Side-chain substitutions in a minibinder against a DUF7344 domain-containing protein

The target is a DUF7344 domain-containing protein from unclassified Halobacteriales, and the sequence used may represent a single domain. Its binding site combines a helical surface, rich in basic and bulky side chains, with a neighboring loop of basic residues and glycines. All structures and effects on binding described here come from computation, not from experiment.

Target sequence: MRRRFASLGGTDQADTPGPVHIPAGTVCELISNARRRAVIKRLSALDEEEATTLGELARRIAGKEYDIPPEQVSQNQRKSVYISLRQNHLPKLAETEIVVWDKRGGDISRARSVDAIAALIGLIEEACEGSEENEEGGP

Starting minibinder, 69 residues: RNFRYRPEAGPLTPGEREMLDILFDDLSEEEQRAFERAGTGRSFYERQLERGVEPEDLLELPQEVMAAQ

Folding the sequences together gives this model.
């Protein structure tokens, strides 16, 4: 079937969304964690003016980790994810142009680099299919 | 015990309310009362947040303190 990479260099030239002011090493660090990748992919899927909350992100991530629909996730199941997102992952993501986090209002929304980083994540996960996703132990 | 304080102390914000709901809403009334008697229940967290304590510092408290009986 089809999806072979005909040219590996085409992405930077054809679809570059303009400068991403995030060093490559920092991007690699940010996307090295499964929960941070899930946050980035979810925010990239939001409409431009749409926002979400930490509680909703935690529910979606817990659903994936427990392999159940998000609406079946209990508060206890998402509590550990919520604490991890709030204490670790959101602060890291918010230091860059990936997310905007209104900590007091509770809203989390997309910033200008989220689509570019989500595209990189998609390429990495597709290339690694069958190798990384079979490890449940995410961080 | 070194809590950081924000400059805008005051009523709970929507984000702080969400945090408390996630921490406490699955507990039975009996469990919530036990946490209140131990001084680690929802009212303790509300008081600290209203005084301006950064939520991240409250979340560093051990889970065992929140579940202690």
């Amino acid at each position: 079937m089809r999806r072979r990479f005909a040219s590996l260099g085409g992405t930077d030239q054809a679809d570059t969304p303009g400068p991403v002011h995030i060093p490559a090493g920092t991007v690699c660090e940010l996307i090295s964690n499964a929960r941070r990748r899930a946050v980035i992919k979810r925010l990239s899927a939001l409409d431009e003016e749409e926002a979400t909350t930490l509680g909703e992100l935690a529910r979606r991530i817990a659903g994936k980790e427990y392999d159940i629909p998000p609406e079946q996730v209990s508060q206890n199941q998402r509590k550990s994810v919520y604490i991890s997102l709030r204490q670790n992952h959101l602060p890291k993501l918010a230091e860059t142009e990936i997310v905007v986090w209104d900590k007091r209002g509770g809203d989390i929304s997309r910033a200008r680099s989220v689509d570019a980083i989500a595209a990189l994540i998609g390429l990495i996960e597709e290339a690694c299919e069958g190798s990384e996703e079979n490890e449940e132990g995410g961080p | 015990r070194n809590f950081r304080y924000r400059p805008e102390a005051g009523p709970l914000t929507p984000g702080e309310r969400e945090m408390l709901d996630i921490l406490f809403d699955d507990l039975s009334e009996e469990e919530q009362r036990a946490f209140e008697r131990a001084g680690t229940g929802r009212s303790f967290y509300e008081r600290q947040l209203e005084r301006g304590v950064e939520p991240e510092d409250l979340l560093e408290l051990p889970q065992e303190v929140m579940a202690a009986q």

In the starting model, binder helix 1 runs from target Arg104, in that loop, past target Thr53 and Gly55 to target Tyr82 and Lys79. Binder helix 4 lies against target Arg86 and Gln87. Each step modifies the baseline, meaning the best design so far, and is compared with it.

Step 1 introduces p.Glu18Leu and p.Asp21Thr, which are predicted to make the design bind far worse. In helix 1, binder Glu18 hydrogen-bonds to target Thr53 and the backbone of Gly55, whereas binder Asp21 only grazes target Gln75. The variant cannot be placed reliably on the target. Leucine's inability to form those hydrogen bonds is a plausible cause, although the two substitutions are not separated.

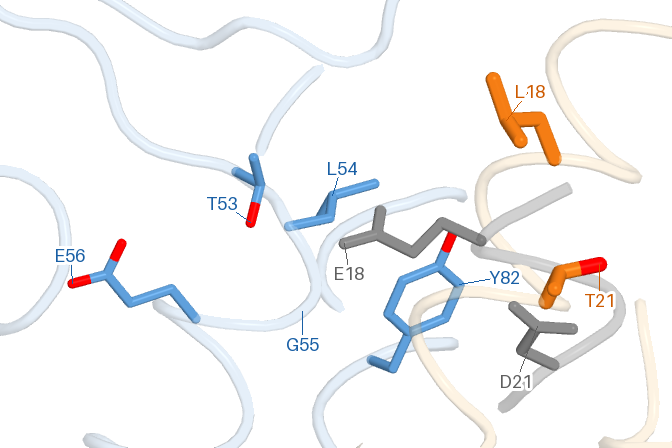
The p.Glu18Leu and p.Asp21Thr substitutions near target Thr53, Gly55 and Tyr82, with old side chains in gray, new ones in orange and target residues in blue. Each close-up shows one of several predicted models, with close polar atoms joined by dashes; the text counts only contacts that most of the models share.

In step 2, the p.Met19Leu and p.Pro55Gly pair seems to hurt predicted binding severely. Binder Met19 rests on target Tyr82, and binder Pro55 on target Arg86, but the variant yields no dependable arrangement for comparison. Branched leucine may fit the tyrosine less well, while glycine removes a packing surface and may loosen helix 4.

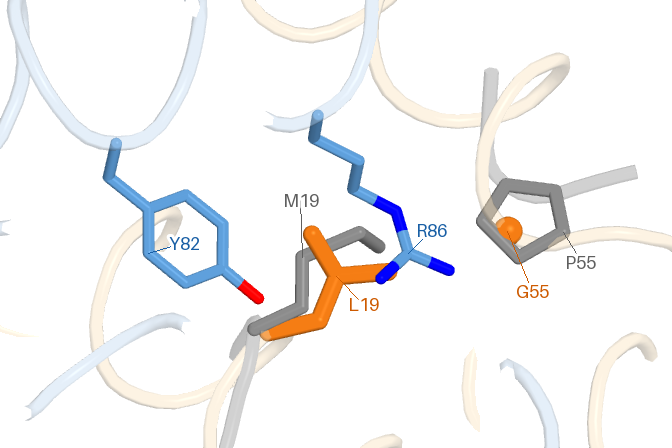
The p.Met19Leu and p.Pro55Gly substitutions with target Tyr82 and Arg86.

Given p.Glu8Gln and p.Gly15Leu in step 3, the variant is expected to fall far short of the baseline in binding. Binder Glu8 is a loop residue without a consistent partner, whereas binder Gly15 in helix 1 shares a backbone-to-backbone hydrogen bond with target Arg104. The variant's position is uncertain, perhaps because so close an approach leaves little room for leucine.

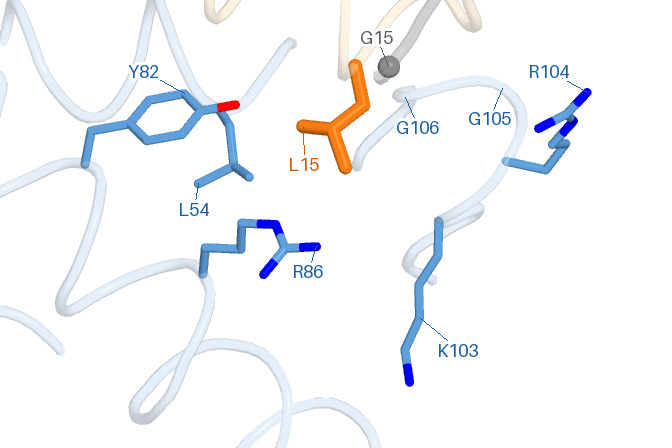
The p.Gly15Leu substitution beside target Lys103, Arg104, Gly105 and Gly106.

In step 4, grafting p.Thr13Gln and p.Met19Phe onto the baseline improves its modelled grip on the target. Binder residue 13 gives up a hydrogen bond to the backbone of target Arg104 but still leans on that residue. Binder Phe19 keeps methionine's contact with target Tyr82 and also reaches Arg86, as suits a flat ring able to pair with aromatic and guanidinium groups. Target Arg104 additionally gains backbone hydrogen bonds with binder Glu8 and Pro11, and packing with binder Glu16. Neither substitution can be credited alone, and both are carried forward.

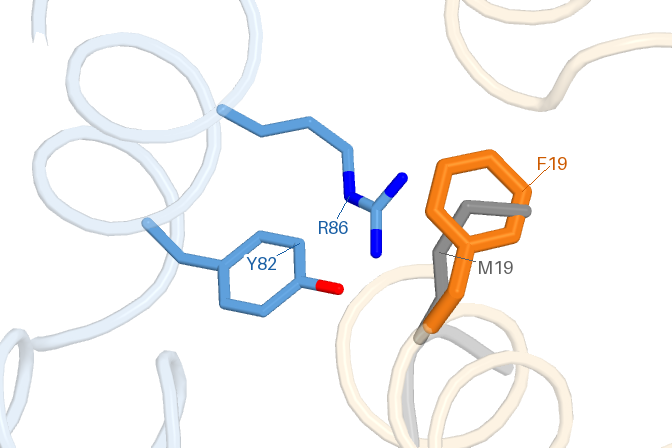
The p.Met19Phe substitution with target Tyr82 and Arg86.

Against this baseline, p.Pro62Phe in step 5 likely wins on predicted binding by a wide margin. Binder Pro62, in helix 4, has no persistent target contact, and phenylalanine only brushes target Lys79, too little to explain the gain. Elsewhere, binder Leu23 now meets target Ile83, and binder Gln63 hydrogen-bonds to target Gln87. The binder loses its Glu8 hydrogen bond and the packing of Pro55 and Glu56. Replacing proline may let helix 4 settle differently against the site. The substitution joins the baseline, in which binder Glu56 forms a salt bridge with target Arg86.

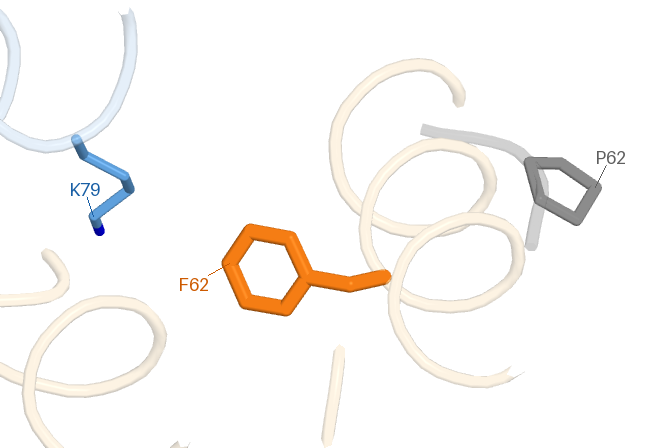
The p.Pro62Phe substitution near target Lys79, with the old binder superimposed on the new pose.

Following p.Arg6Tyr in step 6, the binder is predicted to hold the target about as tightly as the baseline does. Binder Arg6, in a loop, lies against target Arg104 despite their shared positive charge. Tyrosine preserves the packing without that charge, and the binder's Glu8 and Pro55 contacts return. The repulsion therefore appears to cost little, and the baseline keeps arginine.

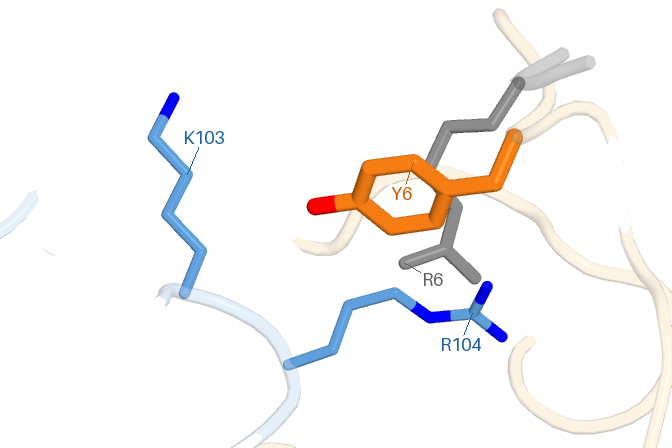
The p.Arg6Tyr substitution with target Lys103 and Arg104.

Step 7 combines p.Glu18Ser and p.Asp26Gly, which make computed binding far worse. No reliable complex emerges. Serine is probably too short to reproduce the hydrogen bonds of binder Glu18, and glycine removes the loop side chain that rests on target Gln75. Either loss could contribute.

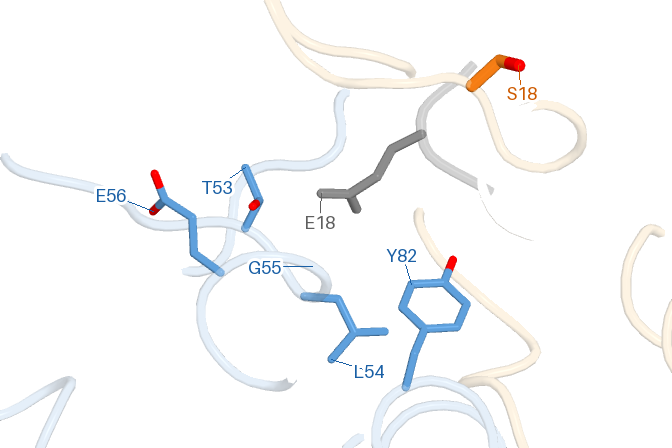
The p.Glu18Ser substitution near target Thr53 and Gly55, with the variant superimposed on the earlier design's pose.

In step 8, the p.Glu56Arg and p.Phe62Leu pair seems to hurt modelled binding. Binder residue 56 loses its salt bridge with target Arg86 and instead lies against target Gln87, hydrogen-bonding to its backbone. Binder Leu62 makes no lasting contact, and the hydrogen bond from binder Gln63 disappears. A new salt bridge between binder Asp26 and target Lys79 apparently does not compensate. Charge reversal beside a target arginine is one reasonable explanation.

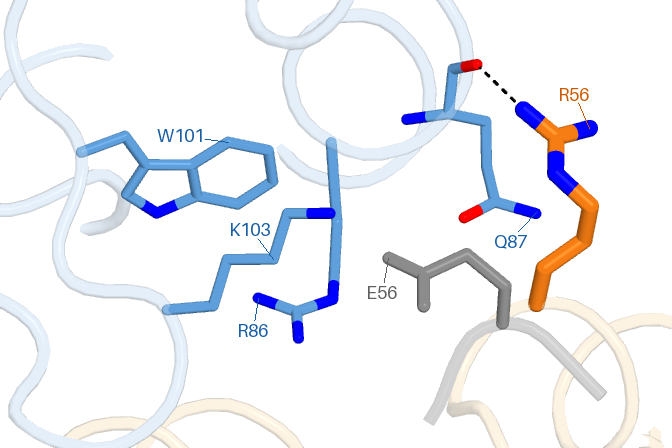
The p.Glu56Arg substitution with target Arg86, Gln87, Trp101 and Lys103.

Given p.Leu27Phe and p.Leu59Pro in step 9, binding is expected to fall well below the baseline. Binder loop residue 27 loses its marginal contact with target Lys79. Binder Leu59 covers target Ile83 and Gln87, whereas proline scarcely reaches Gln87. The binder's Leu23 packing and Glu56 salt bridge are among further losses, consistent with proline distorting helix 4.

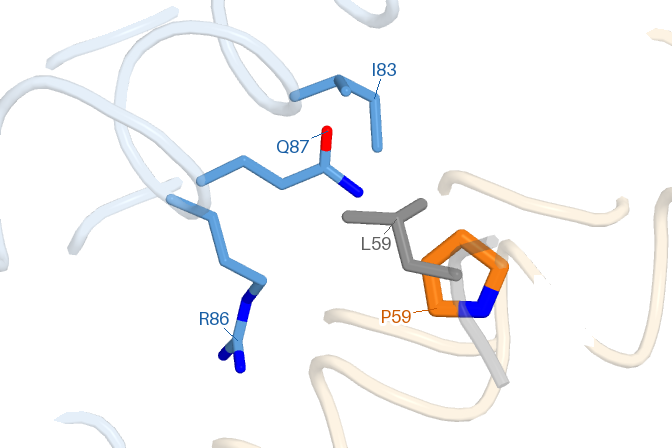
The p.Leu59Pro substitution with target Ile83, Arg86 and Gln87.

In step 10, adding p.Glu16Asp and p.Glu18Leu to the baseline loosens its predicted grip. Binder Asp16 retains both the packing and the salt bridge that glutamate makes with target Arg104. Binder Leu18 sits against target Gly55 but forms neither of the original hydrogen bonds. The contacts thus point to position 18, although the pairing prevents a firm assignment.

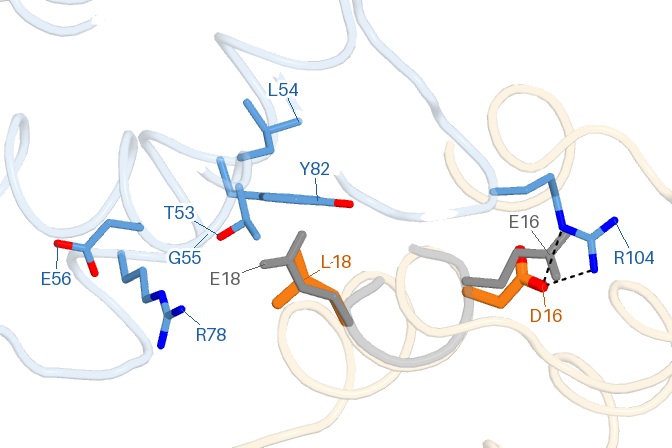
The p.Glu18Leu and p.Glu16Asp substitutions with target Thr53, Gly55 and Arg104.

Against the baseline, step 11, with p.Gln13Tyr and p.Glu56Gln, likely loses on computed binding. Binder Tyr13 contacts target Arg104 as glutamine does, though binder Glu16 no longer packs there. Neutral Gln56 on the binder only skims target Arg86 and Gln87. Because glutamine is close to glutamate in size, the missing salt bridge suggests that charge matters here.

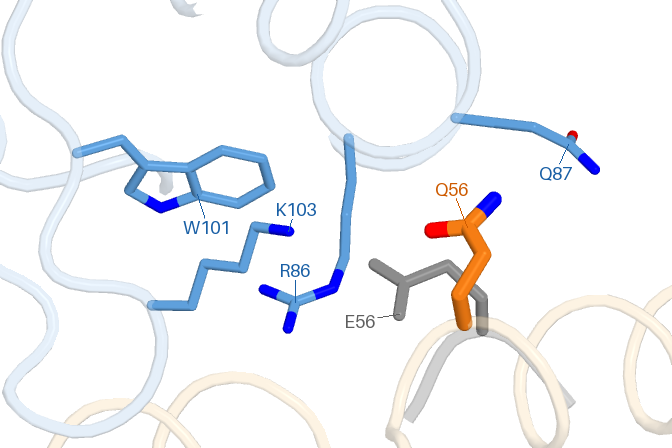
The p.Glu56Gln substitution near target Arg86 and Gln87.

Following p.Ile22Trp and p.Leu27Gln in step 12, the design is expected to bind less tightly. Binder Ile22, in helix 1, nestles against target Arg78, Lys79 and Tyr82. Tryptophan extends to target Gly55 and Ala58 but leaves Lys79, while binder Phe19 loses contact with target Tyr82. Binder residue 27 remains peripheral. The large indole may reach more surface at the expense of its neighbor's fit.

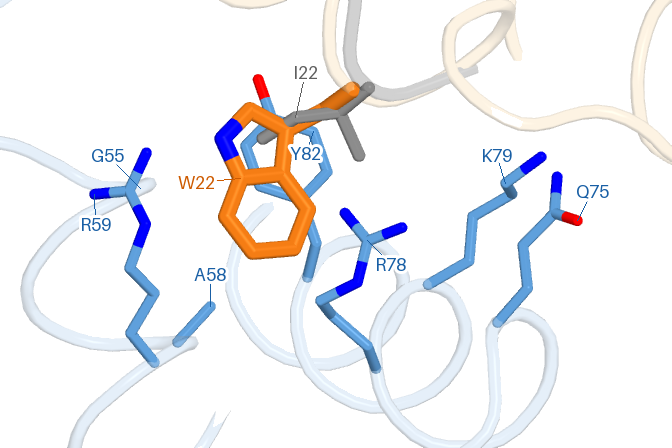
The p.Ile22Trp substitution among target Gly55, Ala58, Arg78, Lys79 and Tyr82.

Step 13 introduces p.Arg6Trp and p.Gly15Tyr, which make the design bind worse in the model. Binder Trp6 touches target Lys103 as well as Arg104. Binder Tyr15 hydrogen-bonds to the backbone of both and lies along target Arg104 to Gly106, replacing glycine's backbone-to-backbone bonds. Binder Gln13, Pro14 and Glu16 all lose their packing on this loop, suggesting that the added bulk disturbs a close fit.

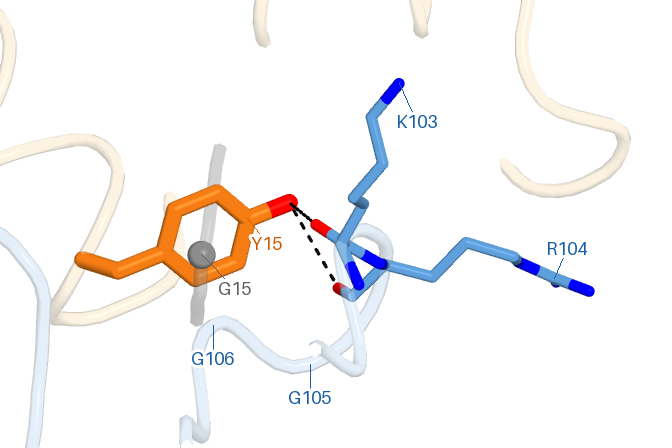
The p.Gly15Tyr substitution beside target Lys103, Arg104, Gly105 and Gly106.

In step 14, the p.Glu18Asp and p.Phe19Tyr pair seems to hurt predicted binding greatly. Binder Tyr19 retains the contacts with target Tyr82 and Arg86, but binder Asp18 hardly reaches target Thr53 and loses both hydrogen bonds. Binder Pro14 also leaves target Gly105. Position 18 appears to need glutamate's length, although a penalty from the tyrosine hydroxyl cannot be excluded.

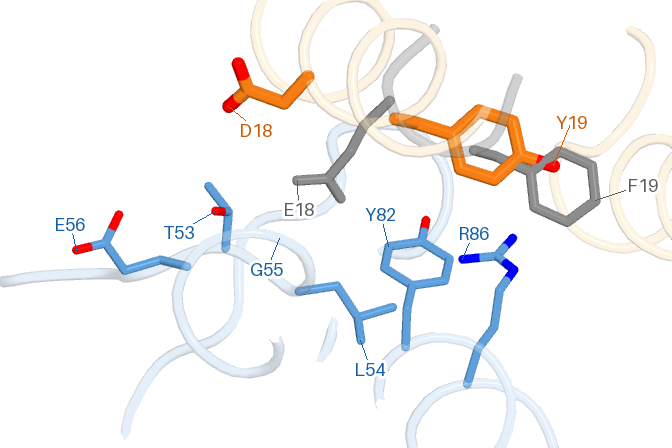
The p.Glu18Asp and p.Phe19Tyr substitutions with target Thr53, Gly55, Tyr82 and Arg86.

Given p.Glu16Pro and p.Phe19Asp in step 15, the variant is expected to bind far more weakly than the baseline. Its placement is too uncertain to assign contacts. Proline cannot form a salt bridge with target Arg104 and may strain helix 1, while aspartate offers no ring to target Tyr82 and Arg86.

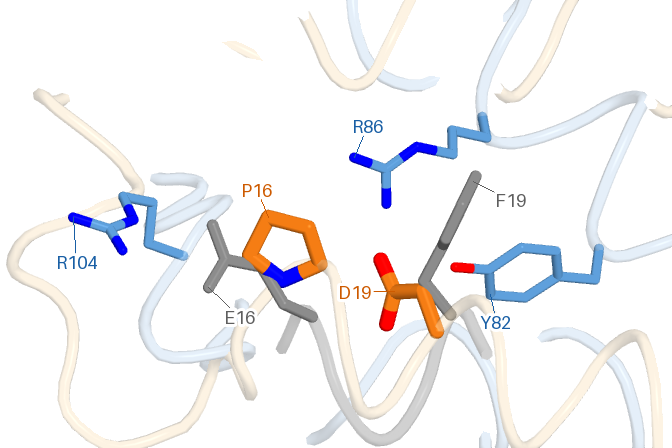
The p.Phe19Asp and p.Glu16Pro substitutions near target Tyr82, Arg86 and Arg104, with the variant superimposed on the earlier design's pose.

In step 16, grafting p.Leu59Phe onto the baseline weakens its modelled hold. Phenylalanine meets target Ile83 and Gln87, as leucine does. However, binder Phe19 and Leu23 lose their packing on target Tyr82 and Ile83, respectively, and the binder's Glu56 salt bridge breaks. The ring is probably too bulky to preserve the surrounding fit.

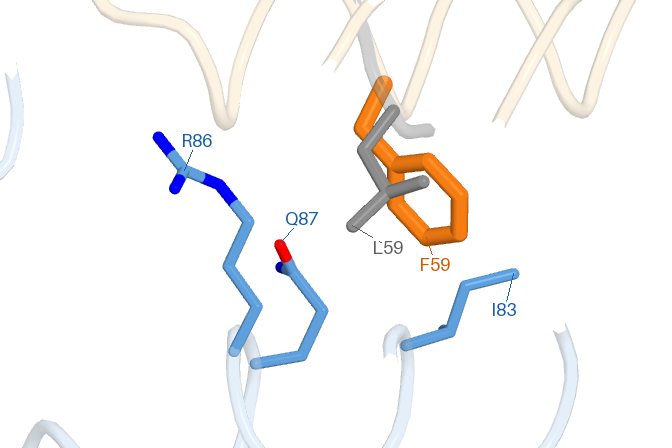
The p.Leu59Phe substitution with target Ile83, Arg86 and Gln87.

Against the baseline, step 17, with p.Ile22Trp and p.Glu56Trp, likely loses heavily on predicted binding. Binder Trp22 again reaches target Gly55 and Ala58, this time keeping Lys79. Binder Trp56 trades the salt bridge for packing against target Gln87, and the binder loses its Leu23 packing and Gln63 hydrogen bond. Extra hydrophobic surface seems a poor replacement for these interactions.

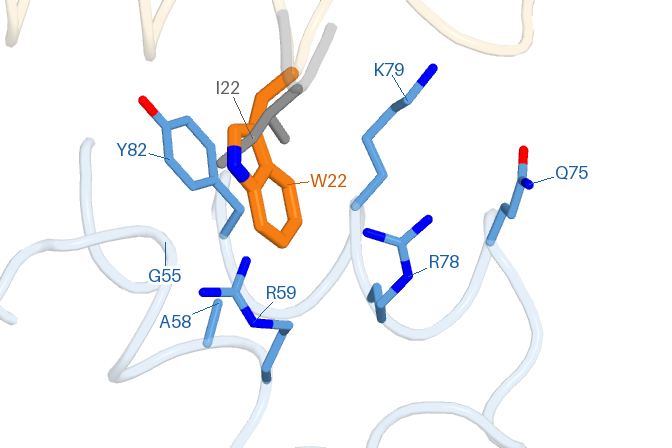
The p.Ile22Trp substitution with target Gly55, Ala58, Arg78, Lys79 and Tyr82.

Following p.Phe19Thr in step 18, the design is predicted to bind less tightly. Threonine touches and hydrogen-bonds to target Tyr82 but does not reach Arg86. Binder Pro55 and Leu59 pack against that arginine instead, while the binder's Glu56 salt bridge, Gln63 hydrogen bond and Leu59 contact with target Ile83 vanish. This isolated substitution supports a role for the phenylalanine ring in spanning target Tyr82 and Arg86.

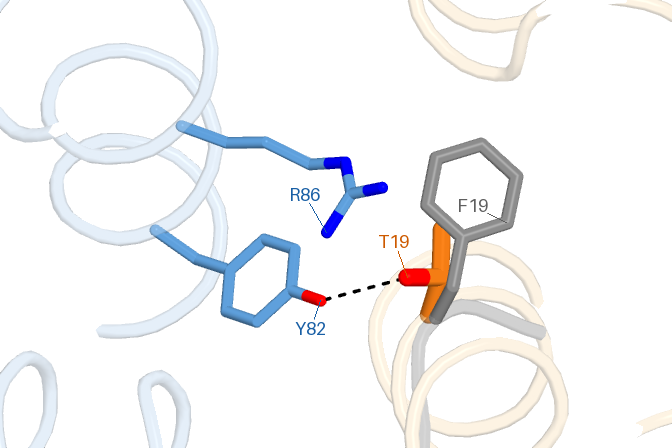
The p.Phe19Thr substitution with target Tyr82 and Arg86.

The best design is the baseline established in step 5. It carries p.Thr13Gln, p.Met19Phe and p.Pro62Phe, has a confidently modelled interface, and is predicted to bind far better than the starting minibinder.

Final sequence: RNFRYRPEAGPLQPGEREFLDILFDDLSEEEQRAFERAGTGRSFYERQLERGVEPEDLLELFQEVMAAQ

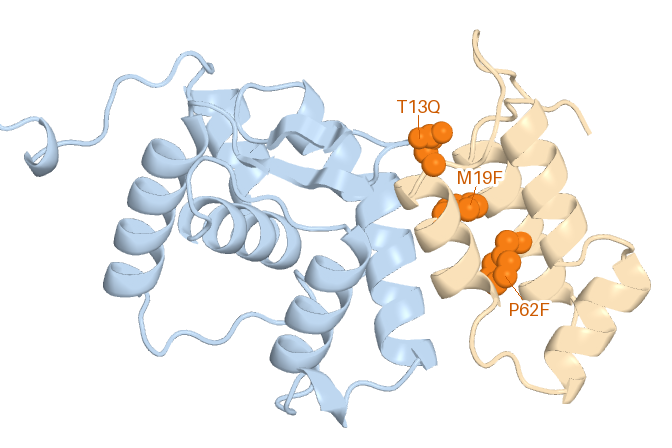
The whole final complex, with the target in pale blue, the binder in pale orange and side chains that differ from the start as orange spheres.

The predictions favor a binder that closely follows the target's Arg104 loop, with glycine at position 15 and an acidic side chain at 16. Further along helix 1, they favor a full-length glutamate at 18 for target Thr53 and Gly55, phenylalanine at 19 for target Tyr82 and Arg86, and medium-sized aliphatic residues at 22 and 23. In helix 4, they favor glutamate at 56 opposite target Arg86, leucine at 59 over target Ile83 and Gln87, and phenylalanine over proline at 62, with binder Gln63 bonding to target Gln87. Many of these preferences rest on paired substitutions or contacts alone, and those at 19, 59 and 62 have the most direct support. Binder position 6 tolerates tyrosine, but the predictions argue against proline at 16 or 59, added bulk at 15, 22 or 59, a shorter or nonpolar residue at 18, a small polar residue at 19, and loss of the negative charge at 56.